# Minibinder variants against a Streptomyces pyridoxamine 5'-phosphate oxidase family protein

The target is a pyridoxamine 5'-phosphate oxidase family protein from Streptomyces.

Target sequence: MPLTADTRHALDLLADADHGQVAASVRALPFLATARHAVVADRLLLRLCGHQRACAGQVVAYGTGAADRWSVQVVGVCETAEPTAEERALFPGEAPADPVYLWVTPEYATVHTEND

Starting binder sequence: SGFEEAAKKLVMGIAIKAIKEGEDDIEKGLKNGESNQAVYDKAKKKVTKKYLKQAQEVLDAGVITEKQFETLGQMQDHLMTYNLLVKIQKVNQ

Modelled complex:
């Protein structure tokens, strides 16, 4: 499926960062958790740090920013990922002892820059 | 489709505008000494109410289907949750 220009722009900015925060509701309780990410083609691959509350099958919001330069938010469907060795290698540093990997397929994205 | 994408942008524009107002309310409340929980709950209630009223008008006008209304509502809810929680975090820094 082709991405909108806004979504492609958002993913390009996310490729310059390696971590952000995921927001979801689990059993009607909102949470915000830190995750690492990699952009793979037209999707986000997330790695959660030690958290057990996977959001598979739900819509999530994911965002990150480069301090005073830009911020990005992506909303999309979350699915359990079984990453290949190559995909796992996209994450710098050592993985946590029990990582959870998730795909996020963007349905909406917004970008904010300091210069606007 | 182009029409379907334009309808999504219309409704998500409603969501973004309502969320921005909620973020402003959160900042004001925190600066006035209200608790994180109080400002979050109040902003969520106001943002959700404003969004649903305006998104219902779009549904009633036939611009979106009932299925789209449900899907966009989920997107709005998660975008709101992210933005309101992040705003609390930023003001508290």

All structures and binding effects described here come from computation, not from measurement.

## Variant 1: I16->E

Binder I16, on helix 1, only grazes target Y108. With I16->E applied, predicted binding to the target is greatly enhanced over the starting design. E16 rests against target Y108 and hydrogen bonds to it and to T110. The carboxylate probably suits these hydroxyl-bearing strand residues, to which isoleucine offers no polar partner. This variant becomes the running best.

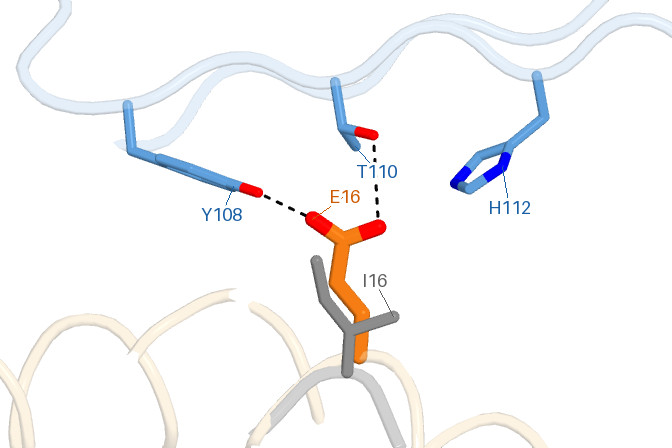
I16->E beside target Y108, T110 and H112, with the old side chain in gray, the new one in orange and target residues in blue. Each close-up shows one of several predicted models, with close polar atoms joined by dashes; the text counts only contacts that most of the models share.

## Variant 2: Y82->F

Binder Y82, on helix 3, lies across target strand residues Q21, A23, L32, A61, G63 and Q73. The Y82->F variant is predicted to be a much worse binder than the running best. F82 keeps these neighbors and adds target Y62, while binder E5 loses target T4. The hydroxyl may suit the nearby glutamines, but no hydrogen bond is seen that would explain so large a drop. Y82 stays.

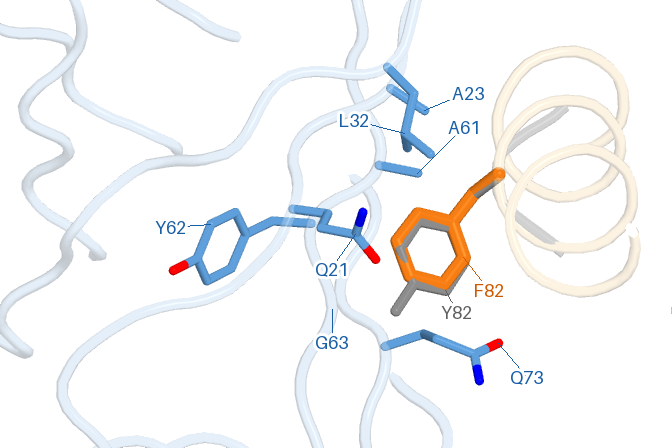
Y82->F among target Q21, A23, L32, A61, Y62, G63 and Q73.

## Variant 3: N83->F

In the running best, binder N83 on helix 3 makes only light contact with target Q73. With N83->F on the binder, computed affinity decreases. F83 settles against target Q73, but binder E16 no longer rests on target Y108. Accommodating the rigid ring may shift the binder at the expense of helix 1. The mutation is dropped.

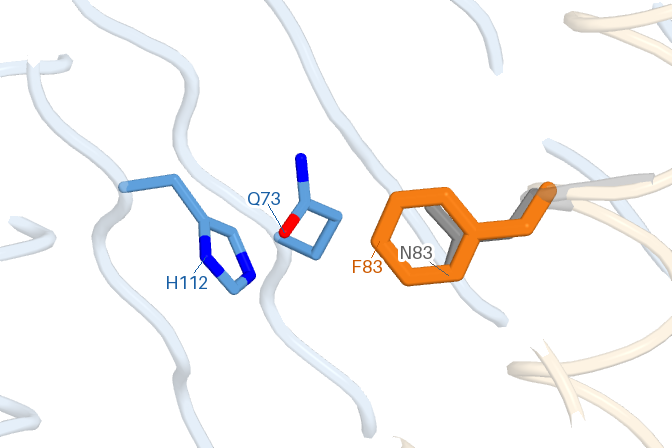
N83->F with target Q73 and H112.

## Variant 4: M12->S

Binder M12, on helix 1, leans against target Y108. Upon M12->S, the complex is predicted to form far less readily. S12 hydrogen bonds to Y108, and binder V11 and L79 now touch that tyrosine too. However, binder E5 loses target T4, binder K8 its hydrogen bond to the target E107 backbone, and binder K9 its salt bridge to target D6. Methionine's nonpolar bulk probably holds helix 1 in position for these contacts. M12 stays.

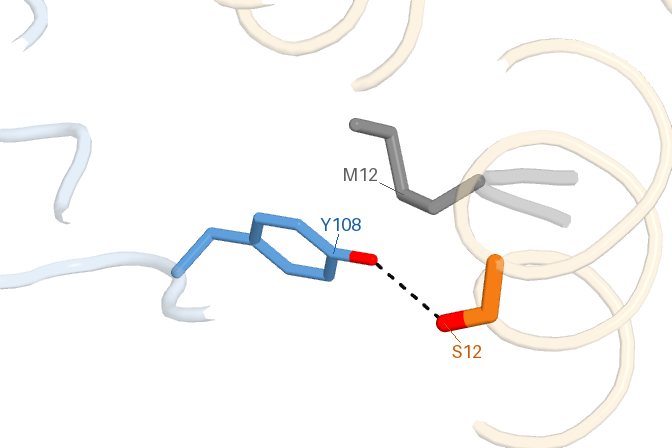
M12->S beside target Y108, with the old binder superimposed on the new pose.

## Variant 5: L79->F

Binder L79, on helix 3, contacts target Q73 and V75. L79->F is expected to weaken binding sharply. F79 touches the same residues, while binder E16 loses its close fit against target Y108. The ring gains no new partner and may be too bulky for the space between helix and strand. The running best keeps leucine.

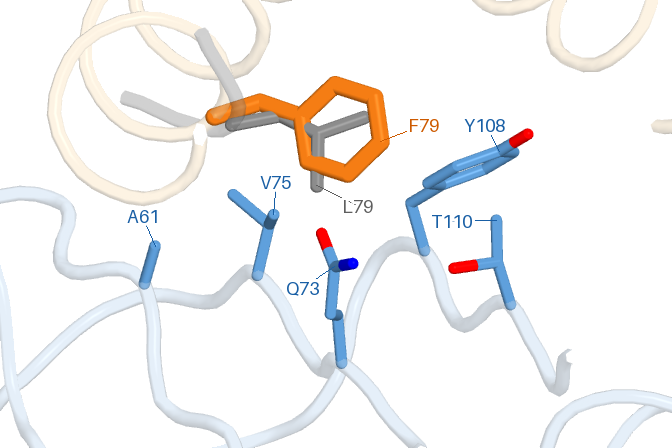
L79->F with target A61, Q73, V75, Y108 and T110.

## Variant 6: Q76->M

Binder Q76, on helix 3, has no lasting contact with the target. With Q76->M applied, modelled binding is reduced. M76 does not engage the target either, so the contacts leave this result unexplained. The mutation is not kept.

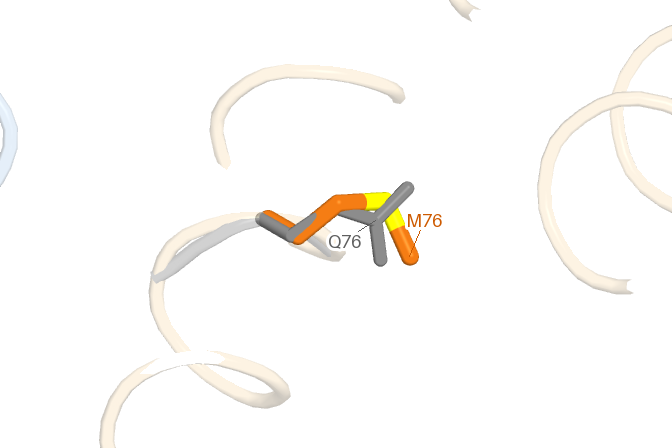
Q76->M, with no target residue near enough to be drawn.

## Variant 7: H78->A

Binder H78, on helix 3, touches target A24, V59 and V60 and hydrogen bonds to the V59 backbone. The H78->A variant is predicted to be a much better binder than the running best. A78 retains contact with V59 and V60 without the hydrogen bond, and binder Q74 now reaches target V59. A small side chain probably lets the helix seat better on this nonpolar patch, outweighing the lost bond. The running best is now I16->E/H78->A.

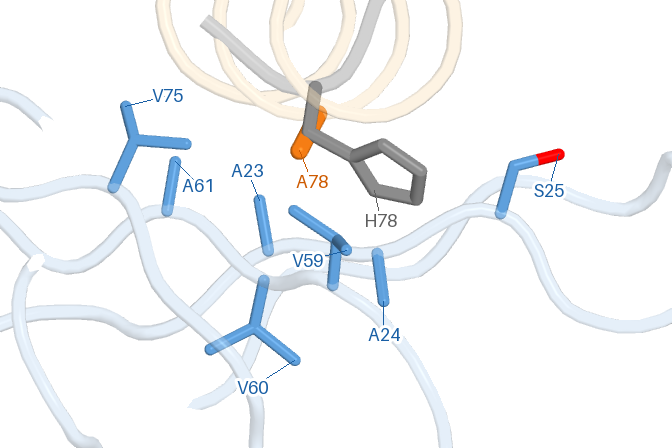
H78->A facing target A23, A24, S25, V59, V60, A61 and V75.

## Variant 8: A78->V

Binder A78 sits against target V59 and V60. With A78->V on the binder, predicted affinity roughly matches the running best. V78 additionally reaches target A24 and A61, and binder E16 meets target T110. Meanwhile binder Y82, L85 and V86 lose target A61, F31 and L32, respectively. The local gains seem to be offset farther along helix 3, and alanine stays.

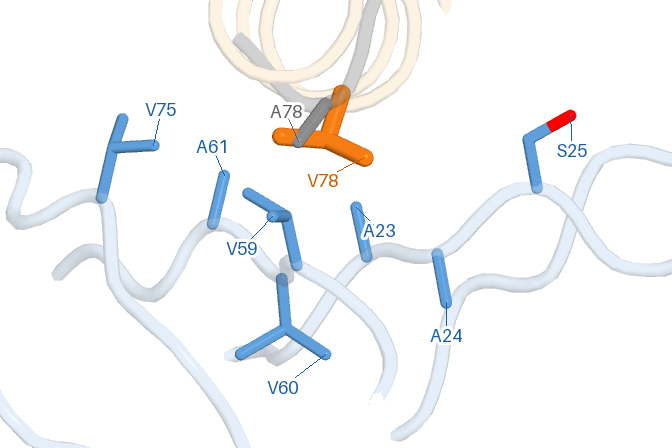
A78->V with nearby target residues, including A24, V59, V60 and A61.

## Variant 9: T81->E

Binder T81, on helix 3, touches target A24 and P30. Upon T81->E, the modelled complex forms about as readily. E81 adds target S25, binder K44 hydrogen bonds to the backbone of target loop residue A28, and binder M75 and A78 gain target V59 and A61, respectively. In exchange, binder K9, N83 and L85 lose their respective links to target D6, Q73 and F31. These changes plausibly cancel, and T81 stays.

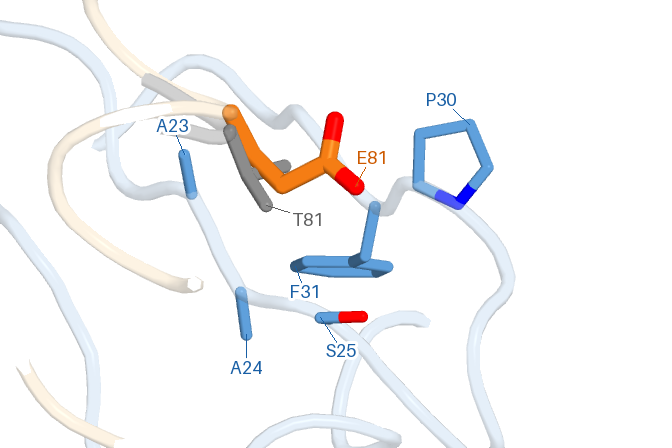
T81->E with target A23, A24, S25, P30 and F31.

## Variant 10: E16->Y

Binder E16 lies against target Y108 and hydrogen bonds to it. E16->Y is expected to leave binding about as it is. Y16 instead contacts and hydrogen bonds to target H112, farther along the strand. This suggests that reach and a polar tip matter more here than negative charge. E16 is carried forward.

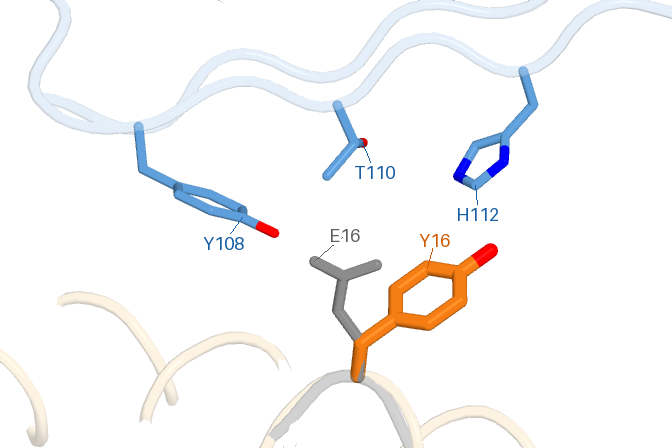
E16->Y beside target Y108, T110 and H112.

## Variant 11: T81->W

Binder T81, which contacts target A24 and P30, is now replaced by a large aromatic residue. With T81->W applied, predicted binding is essentially maintained. W81 spreads over target A23, A24, S25 and P30, and binder A78 gains target A61. Since glutamate is also tolerated, the position probably has spare room where extra contact brings little. Threonine remains.

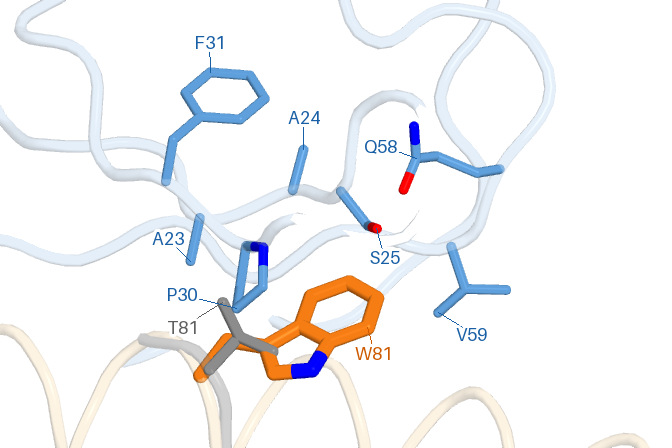
T81->W with target A23, A24, S25, P30, F31, Q58 and V59.

## Variant 12: Q74->H

Binder Q74, on helix 3, rests on target V59. The Q74->H variant is predicted to be about as good a binder as the running best. H74 meets the same valine, whose nonpolar side chain presumably gets similar cover from either residue. Q74 stays.

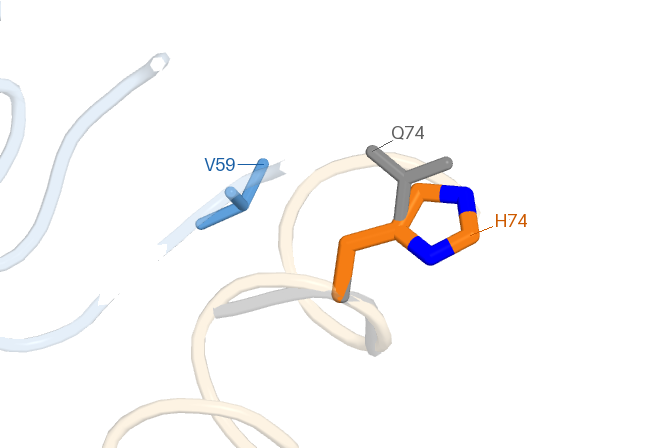
Q74->H next to target V59.

## Variant 13: L79->A

Binder L79 lies against target Q73 and V75. With L79->A on the binder, computed affinity is about level with the running best. A79 only skims target A61, Q73 and V75, and binder Q89 loses target L32. Taken with L79->F, this suggests that excess bulk costs more here than a looser fit. Leucine is retained.

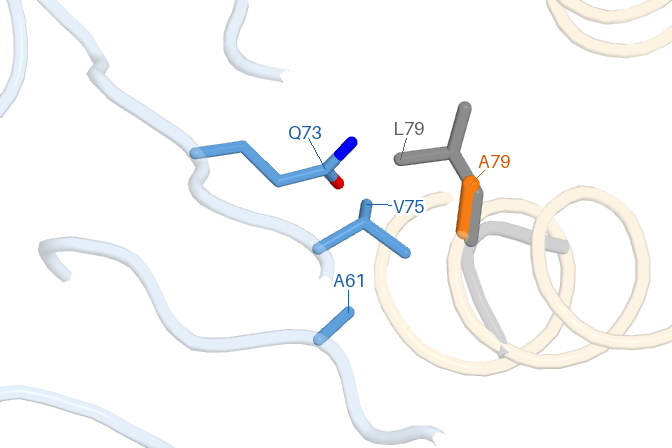
L79->A with target A61, Q73 and V75.

## Variant 14: N36->D

Binder N36, on helix 2, makes no persistent target contact. Upon N36->D, the complex is predicted to form about as readily. D36 also stays off the interface, which likely explains why the added charge matters little. The running best is unchanged.

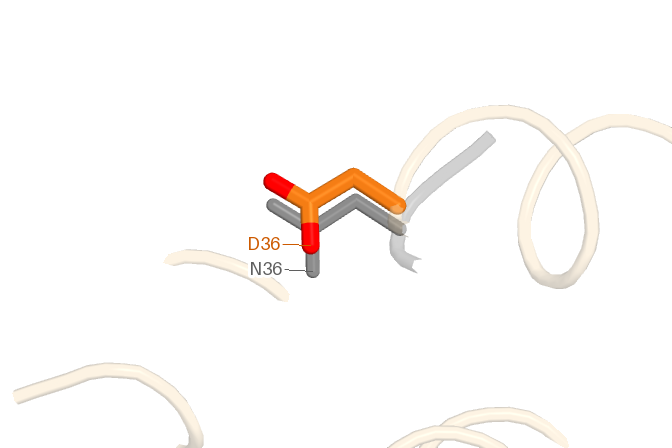
N36->D, with no target residue within drawing range.

## Variant 15: N83->I

In the current running best, binder N83 hydrogen bonds to target Q73. N83->I is expected to leave binding much the same. I83 has no stable target partner, but binder D77 gains a hydrogen bond to target S25. The Q73 bond thus appears dispensable or replaceable, and the earlier cost of phenylalanine may reflect its size, though that variant still carried H78. N83 stays.

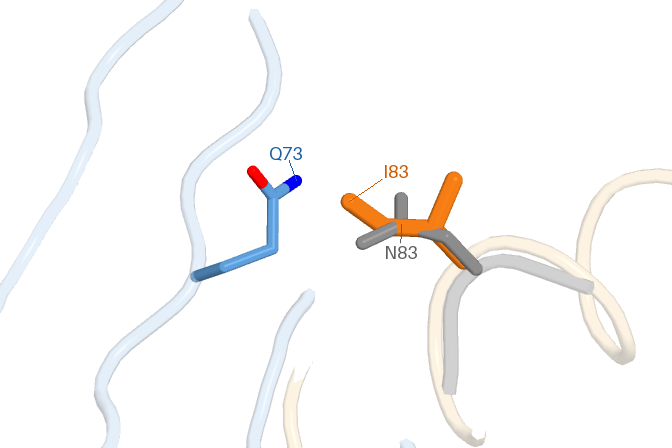
N83->I beside target Q73.

## Variant 16: M75->Y

Binder M75, on helix 3, touches target V75, E107 and Y108. With M75->Y applied, modelled binding is roughly maintained. Y75 keeps target V75 and E107, trades Y108 for V59, and hydrogen bonds to E107, which loses its salt bridge with binder K8. Swapping one polar partner of E107 for another probably yields no net gain. M75 is kept.

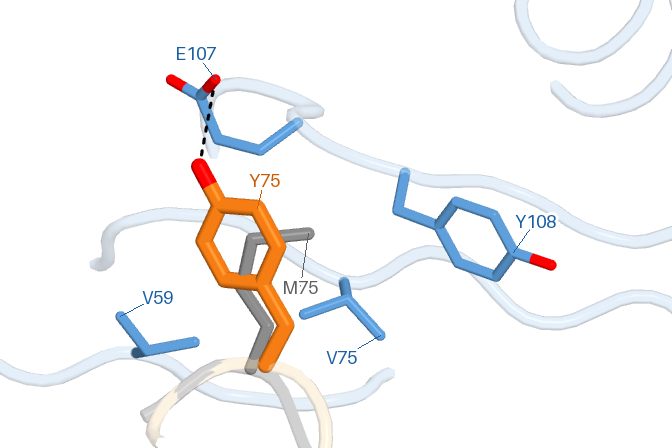
M75->Y among target V59, V75, E107 and Y108.

## Variant 17: A78->W

Binder A78 contacts target V59 and V60. The A78->W variant is predicted to be a far worse binder than the running best. W78 covers target A23, A24, S25, V59 and V60 and hydrogen bonds to the V59 backbone, while binder Y82 loses target A23. Like histidine, the ring probably keeps helix 3 from seating well despite its wider contacts. A78 stays.

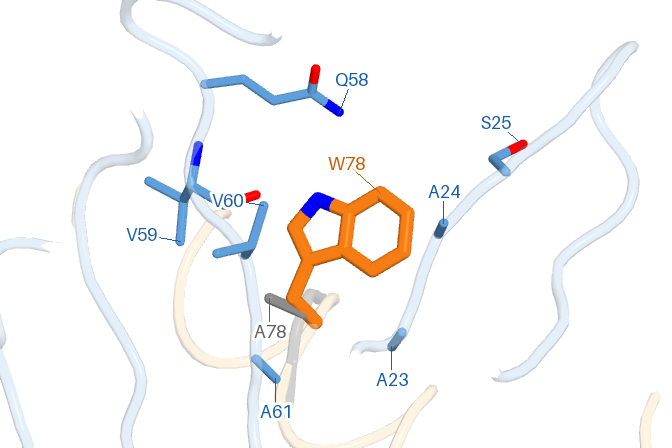
A78->W facing target A23, A24, S25, Q58, V59, V60 and A61.

## Variant 18: Y40->F

Binder Y40, on helix 2, lies against target P30. With Y40->F on the binder, predicted affinity is close to that of the running best. F40 preserves the contact, so the ring seems sufficient against the proline without its hydroxyl. The mutation is not carried forward.

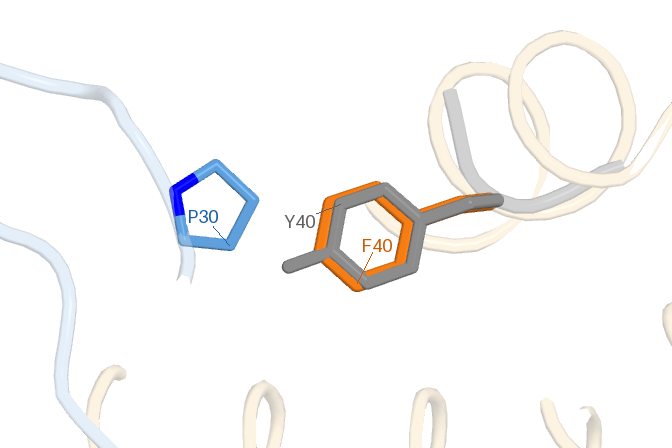
Y40->F beside target P30.

## Overall best design

The overall best is I16->E/H78->A, which has a confidently modelled interface and is predicted to bind far better than the starting design.

Final binder sequence: SGFEEAAKKLVMGIAEKAIKEGEDDIEKGLKNGESNQAVYDKAKKKVTKKYLKQAQEVLDAGVITEKQFETLGQMQDALMTYNLLVKIQKVNQ

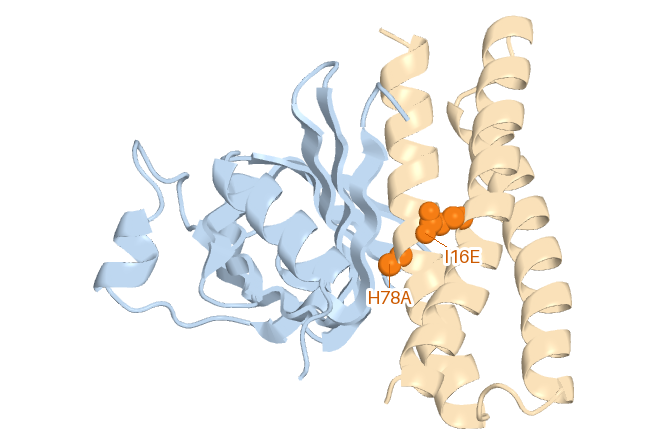
The whole final complex, with the target in pale blue, the binder in pale orange and the side chains from I16->E/H78->A as orange spheres.

## What this target wants from a binder

The predictions favor helix 3 lying across the target's strands, with helix 1 holding the region around target Y108. Binder position 78 does best with a small nonpolar side chain, alanine or valine, against target V59 and V60. Position 82 favors tyrosine over phenylalanine on the broad patch that includes target Q21 and Q73. On helix 1, position 12 favors methionine over serine against target Y108, and position 16 a long hydrogen-bonding side chain, glutamate or tyrosine, that reaches target Y108 or H112.

The final model also has salt bridges from binder K8 and K9 to target E107 and D6, and binder L85, V86 and Q89 gathered around target L32, although no variant tests these positions directly. Binder positions 36, 40, 74, 75 and 81 accept the substitutions tried with little predicted effect.

The predictions disfavor histidine or tryptophan at binder position 78, phenylalanine at 79 or 83 and, for unclear reasons, methionine at 76. Where helix 3 meets the strands, a side chain that fits the available space appears to matter more than one that adds contacts.